The target is an SCP2 domain-containing protein from Eubacteriales, possibly a single domain of it: MITMKEIYSELSTVLKNNTAKNKGISGVFQFDISGEDAMSFSAKLEDGSPTLNEGETDSPTITISMDSNDFKDMVAGKLNGTMAFVSGKLKIKGDMALAMKLDNIIKA

The starting binder is a nanobody: QVQLQESGGGLVQAGGSLRLSCAASGSIADAEFVGWYRQAPGKQREFVAISLLGKLYYAGSVKGRFTISRDNAKNTVYLQMNSLEPEDTAVYYCNVYIRNERYWGQGTQVTVSA

The two are predicted to dock like this:
């Protein structure tokens, strides 16, 4: 089964490849992933150009909190991000408009 | 703090209509999310109709029959329910998300008889 460390590595690649698609998007996503395969990391976008770091960052634009199993389902396309928020599986602190772009930002 | 109070529930025959209201104790003009959920006996709470950043979403089972709306001047969210069926029987809850806080109402019972 894919691990959060593997997802982090894949996400870094996807975001780099998505730089042009994500042009115009700036912000700092903090991901606080809990549960069996917990990991905290941040993704900073500067006009679509990504920088990822493990751990917690100061003053993120938005914090996304999810259980690791739910997060893995979301990145695999098995769980829609909007419906995850609607059901309470995805918790948001910060910029809701940026959060609603998340599915498109991270899609390959 | 925002307090939410649902009203308009009750007993109705299949095929009938009800309009639920959710009165908020404060302004909801800046609410990024307003929604209606329901919970039938022995089932998990499920979304019914939501407005998220101005986009409307409906559960497949109610699409075309139910309409969510709001009146910001009255700080009220509505659910118009038409063509009601016995499967719509549930406690209906209002939910509002504003400034990083999610608020729930106490619920109103809707019972649809055959």

The site is a largely hydrophobic patch, where the target's helices present Phe85, Val86, Met96, Ala97 and Met100 beside a strand carrying Ile92 and Lys93 and a loop at Gly94. The nanobody meets it with all three CDR loops, plus framework residues Tyr37 and Phe47. Numbering runs sequentially along each chain and follows no antibody scheme.

Nothing here is measured: the structures are predictions, and every binding outcome is inferred from them. Each mutant is compared with the parent, the best design up to that point.

## Mutant 1: L53E

In CDR2, Leu53 rests against the target's Met96, Ala97 and Met100. With glutamate there, the nanobody is less likely to bind, by the model. No reliable pose emerges, probably because these nonpolar neighbours offer a charge no partner.

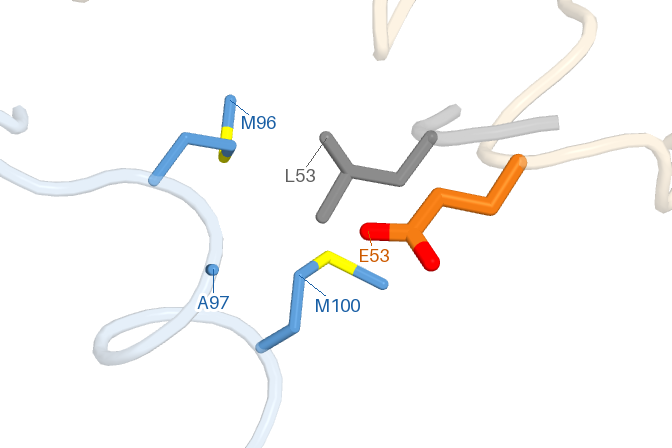
L53E beside target Met96, Ala97 and Met100, with the old side chain gray, the new one orange and target residues blue. Only one of the repeated predictions is pictured each time, with dashes for its possible hydrogen bonds; the text follows the consensus of the predictions, so the two can differ.

## Mutant 2: R102I

Arg102, in CDR3, lies against target Phe85 and hydrogen-bonds to its backbone. Isoleucine makes predicted binding far less likely, and the model cannot place the mutant with confidence. A short hydrocarbon side chain cannot donate that hydrogen bond, which may explain the loss.

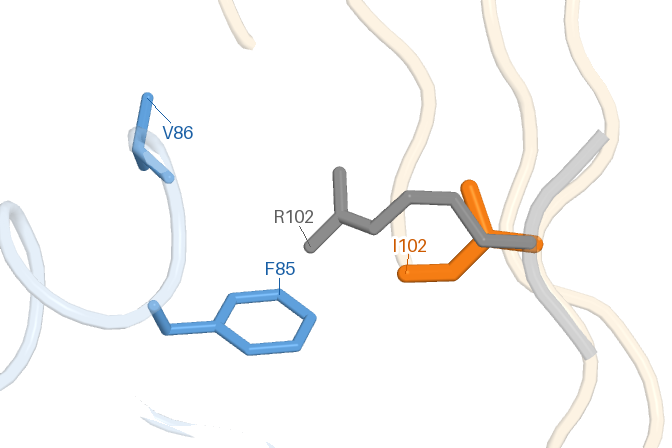
R102I laid onto the parent's pose, near target Phe85 and Val86.

## Mutant 3: R102H

Histidine now takes the place of the same arginine on target Phe85. The model rates this mutant less likely to bind, and its pose is uncertain. Histidine can donate a hydrogen bond but probably lacks the reach, so the parent keeps Arg102.

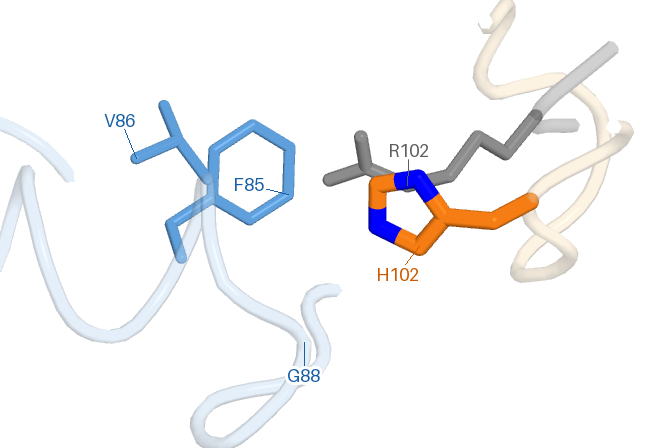
R102H with target Phe85, Val86 and Gly88.

## Mutant 4: Y97H

Tyr97 of CDR3 touches the target's Phe85 and Met96 and hydrogen-bonds to the backbone of Ile92. By the model, the histidine mutant is more likely to bind, and it becomes the parent.

His97 keeps all those contacts, while Arg102 adds a hydrogen bond to the backbone of target Val86. Perhaps a ring shorter than tyrosine lets the loop settle more comfortably.

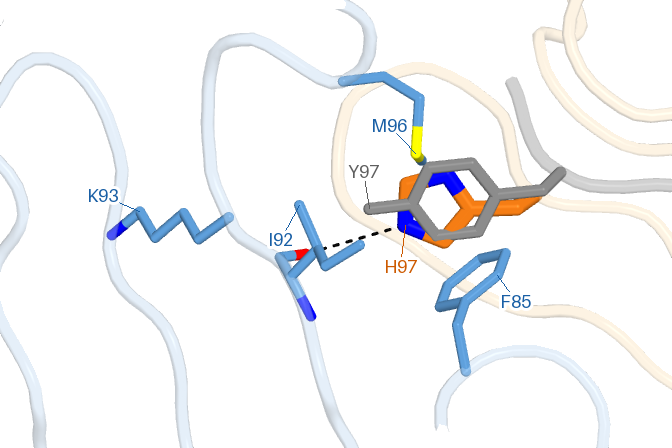
Y97H among target Phe85, Ile92, Lys93 and Met96.

## Mutant 5: E32N and N100R

Glu32, in CDR1, leans on target Met96. Asn100, in CDR3, touches target Lys93 and hydrogen-bonds to the Gly94 backbone. Replacing both leaves the nanobody much less likely to bind in the model, with no dependable pose. Arginine could be repelled by Lys93, but losing the acid at 32 may matter too.

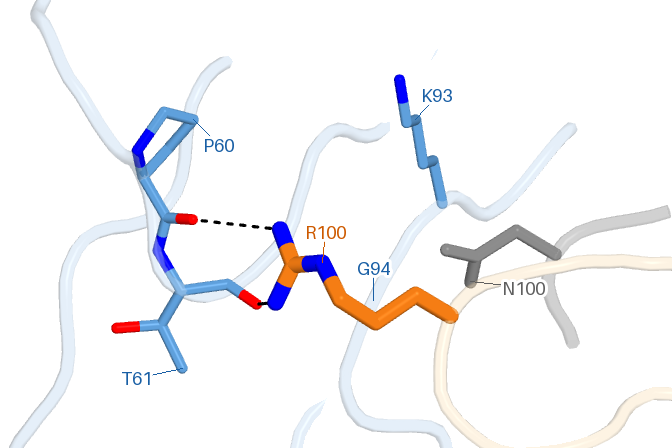
N100R near target Pro60, Thr61, Lys93 and Gly94.

## Mutant 6: E32V and H97Y

Valine replaces Glu32 on target Met96, and tyrosine returns in place of His97, which contacts target Phe85, Met96 and Ile92. The predicted chance of binding falls sharply, and the pose is unresolved. Undoing the earlier gain probably accounts for part of this, and the size of the drop suggests that Val32 adds its own cost.

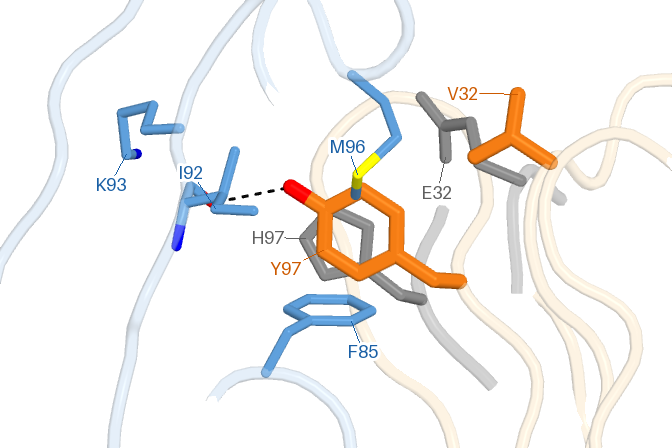
H97Y and E32V with target Phe85, Ile92, Lys93 and Met96.

## Mutant 7: H97F and R102Q

Both old residues hydrogen-bond to the target backbone, His97 at Ile92 and Arg102 at Phe85 and Val86. The model finds the double mutant less likely to bind.

Phe97 sits against target Ile92 and Met96, but Gln102 only grazes Phe85, and the binder's Leu53 slips off Met96 and Ala97. The lost hydrogen bonds may be responsible. Earlier results at 102 make glutamine the likelier cause, though this pair cannot settle it.

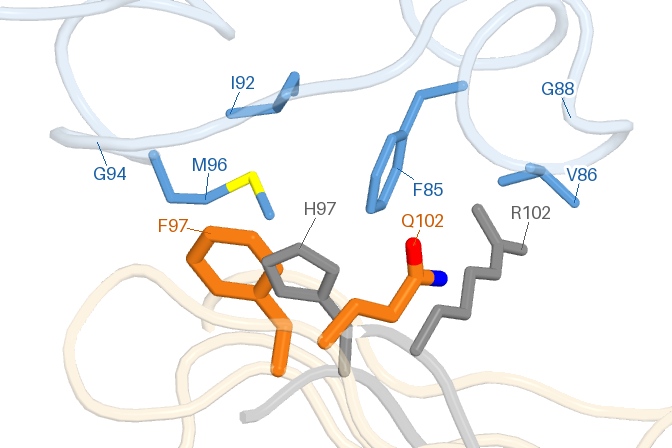
H97F and R102Q with target Phe85, Val86, Gly88, Ile92, Gly94 and Met96.

## Mutant 8: E32D, F33A and L52I

On the target, Glu32 touches Met96, Phe33 touches Phe85, and Leu52 spans Phe85, Met96 and Met100. Together, the replacements make binding more likely by the model, and all three carry forward.

Each new residue keeps its predecessor's partners. The binder's Tyr57 now reaches target Thr82 and Arg102 packs against Phe85, although His97 leaves Met96 and Arg102 gives up its bond to Val86. Trimming bulk may let the surfaces fit differently, but no single replacement can take the credit.

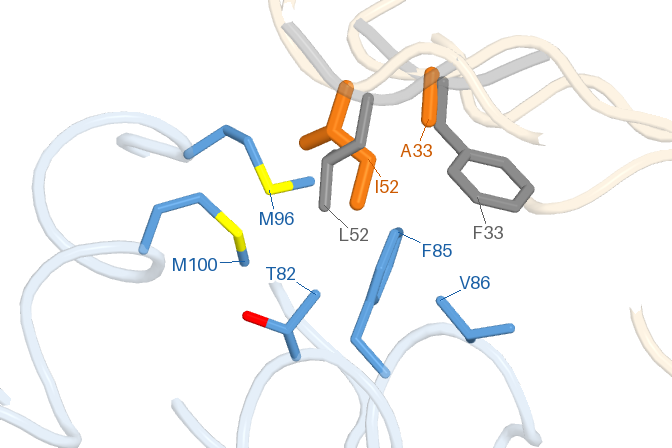
L52I and F33A with target Thr82, Phe85, Val86, Met96 and Met100.

## Mutant 9: D32L, Y57K and H97R

In the new parent, Asp32, Tyr57 and His97 rest on target Met96, Thr82 and Phe85, respectively. This trio of replacements is far less likely to bind, by the model, and yields no trustworthy pose. Trading two rings for positive charges plausibly suits the hydrophobic patch poorly, though Leu32 may contribute.

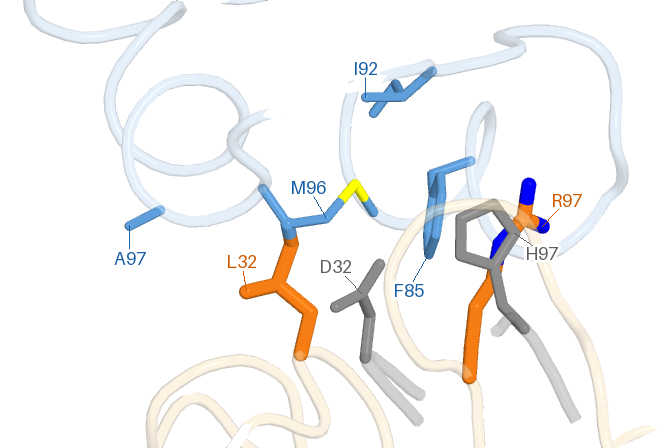
H97R and D32L with target Phe85, Ile92, Met96 and Ala97.

## Mutant 10: D32F and L53I

Asp32 and Leu53 share target Met96, and Leu53 also covers Ala97. With phenylalanine and isoleucine in their places, modelled binding becomes much less likely.

Phe32 spreads across target Phe85, Met96 and Met100, while Ile53 makes only glancing contact and Ile52 loses Met96. The big ring may crowd out CDR2, or isoleucine's branching may fit badly. Extra hydrophobic contact at one position does not guarantee a better interface.

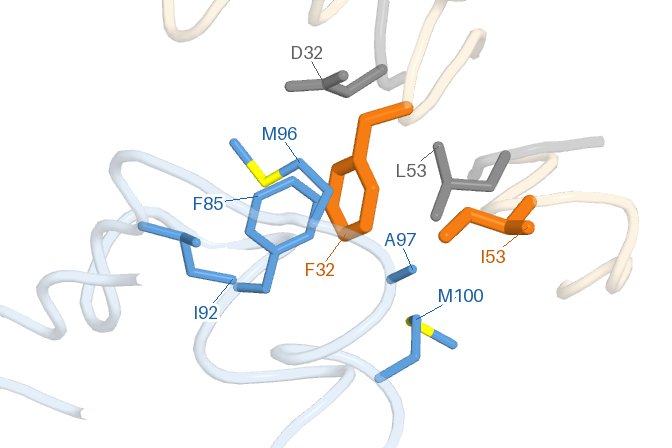
D32F and L53I with target Phe85, Ile92, Met96, Ala97 and Met100.

## Mutant 11: H97N and R102K

His97 and Arg102 both lie against target Phe85, with the arginine also bonded to its backbone. The model judges this mutant far less likely to bind.

Asn97 and Lys102 merely brush Phe85. The binder's Ala33 loses that ring too, and Tyr37 stops packing on target Val86, though Tyr57 gains Met100. Keeping polarity and charge seems insufficient, perhaps because the flat ring and guanidinium group supply the needed shape.

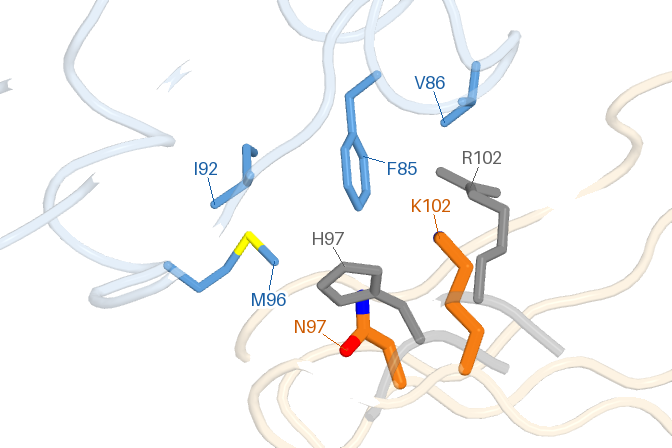
H97N and R102K with target Phe85, Val86, Ile92 and Met96.

## Mutant 12: H97F and N100S

His97 contacts target Phe85, while Asn100 touches Lys93 and hydrogen-bonds to the Gly94 backbone. This pair is more likely to bind, by the model, and gives the next parent.

Phe97 bridges the target's Phe85, Ile92 and Met96, and Ser100 preserves both of asparagine's interactions. A nonpolar ring plausibly suits this cluster, although serine's share is unknown. Phe97 also appeared in mutant 7, but here Arg102 is intact and other neighbours differ.

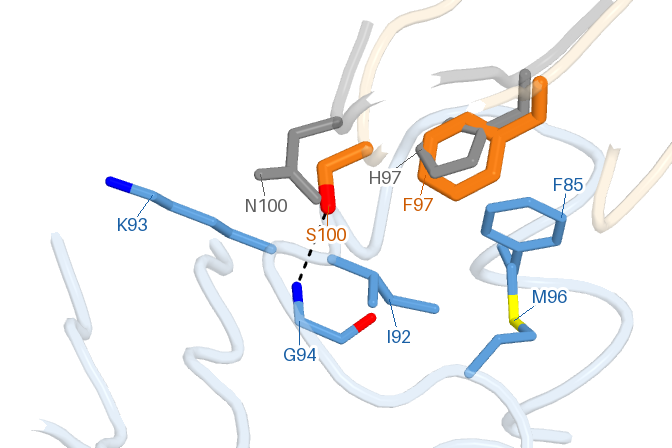
H97F and N100S with target Phe85, Ile92, Lys93, Gly94 and Met96.

## Mutant 13: A33G, I52L and F97M

All three old residues touch target Phe85, with Ile52 also reaching Met100 and Phe97 reaching Ile92 and Met96. Predicted binding is much less likely after the replacements.

Leu52 holds the same partners, but Gly33 makes no lasting contact, Met97 retains only Phe85, and Arg102 stops packing on that ring. Thinner coverage at 33 and 97 is a plausible cause.

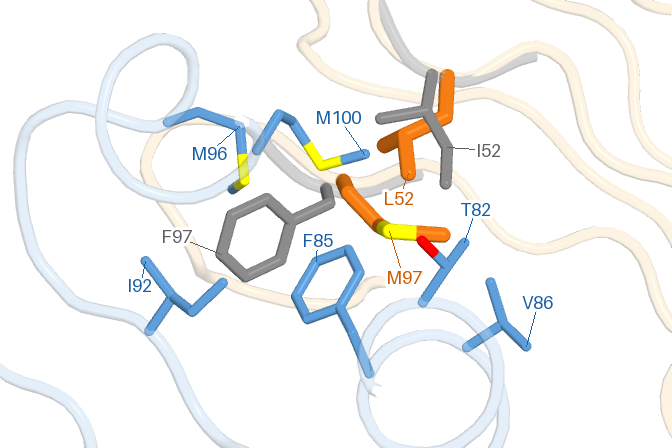
I52L and F97M with target Thr82, Phe85, Val86, Ile92, Met96 and Met100.

## Mutant 14: R102G

Glycine removes the side chain of Arg102, which packs on target Phe85 and bonds to its backbone. By the model, the mutant is far less likely to bind.

Gly102 has no consistent contact. The binder's Ala33 and Phe97 also lose target Phe85, and Tyr37 loses its packing on Val86, suggesting that arginine steadies this whole region.

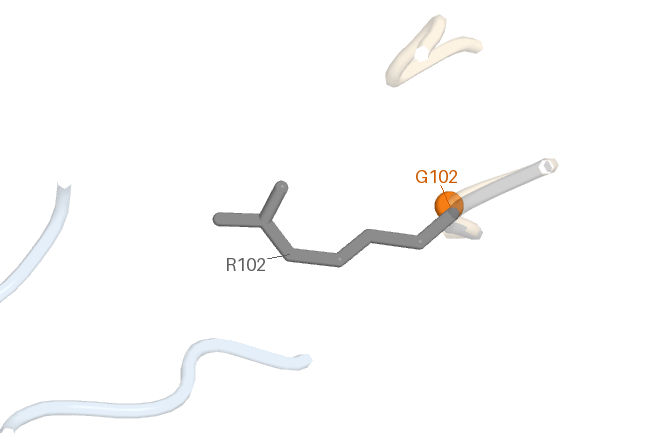
R102G, with the parent binder laid onto the mutant's pose.

## Mutant 15: I52P

Ile52 links the target's Phe85 and Met100. Proline here brings a large drop in the modelled likelihood of binding. It keeps only Met100, while the binder's Ile50 picks up Phe85. Proline's short reach and constrained backbone probably both hurt.

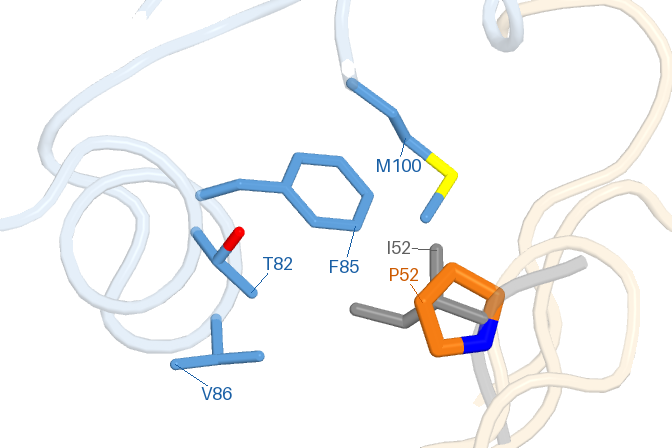
I52P with target Thr82, Phe85, Val86 and Met100.

## Mutant 16: D32I, I52D and S100E

On the target, Asp32 meets Met96, Ile52 meets Phe85 and Met100, and Ser100 meets Lys93 and Gly94. The model considers the triple mutant much less likely to bind and finds no convincing pose. Burying Asp52 between hydrophobic side chains is a likely penalty, though the three effects cannot be separated.

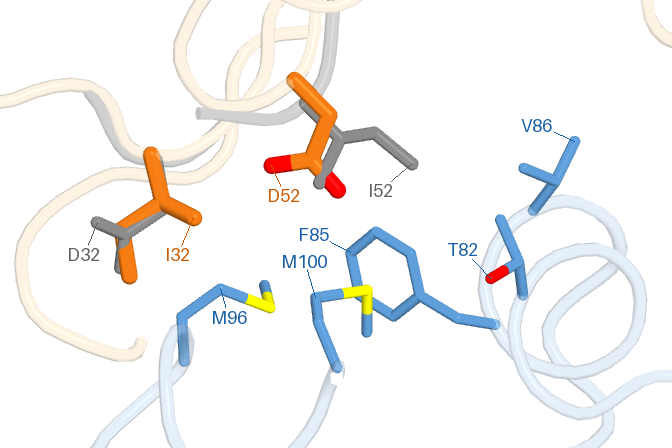
I52D and D32I laid onto the parent's pose, with target Thr82, Phe85, Val86, Met96 and Met100.

## What the target wants

The best design overall is mutant 12, which carries E32D, F33A, L52I, Y97F and N100S relative to the start: QVQLQESGGGLVQAGGSLRLSCAASGSIADADAVGWYRQAPGKQREFVAISILGKLYYAGSVKGRFTISRDNAKNTVYLQMNSLEPEDTAVYYCNVFIRSERYWGQGTQVTVSA

By the model, it is far more likely to bind than the starting nanobody, and its interface is predicted with confidence.

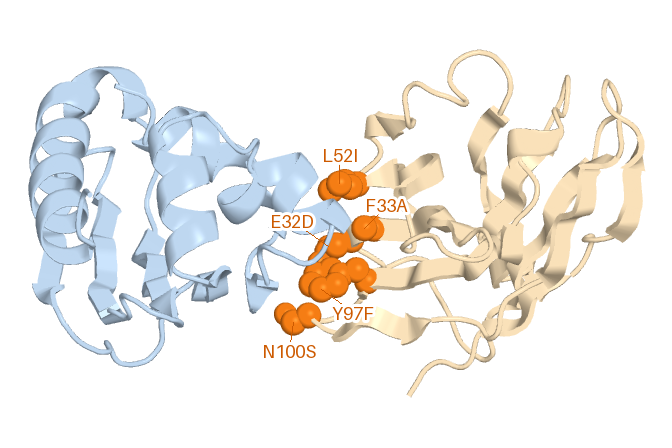
The final complex, with the target pale blue, the binder pale orange and side chains that differ from the start as orange spheres.

The predictions favor hydrophobic cover for the target's Phe85, Ile92, Met96, Ala97 and Met100, supplied by a ring at binder position 97, isoleucine at 52 and leucine at 53, with a small alanine at 33. The binder's Tyr37, Phe47 and Ile50, none of them varied, surround target Val86, and Tyr57 covers Thr82.

The polar anchors go to the target's backbone: Arg102 to Phe85, Tyr37 to Val86, and a small neutral residue at 100 to Gly94. Arg102 has the strongest support, since every mutant lacking it fares worse. An acid at 32 also appears favored, though it was only changed alongside other positions and its contact with Met96 does not explain the preference.

The predictions argue against putting charge on the hydrophobic patch, proline at 52, or trading away Arg102. More tentatively, they disfavor hydrophobic residues at 32 and the loss of the ring at 97.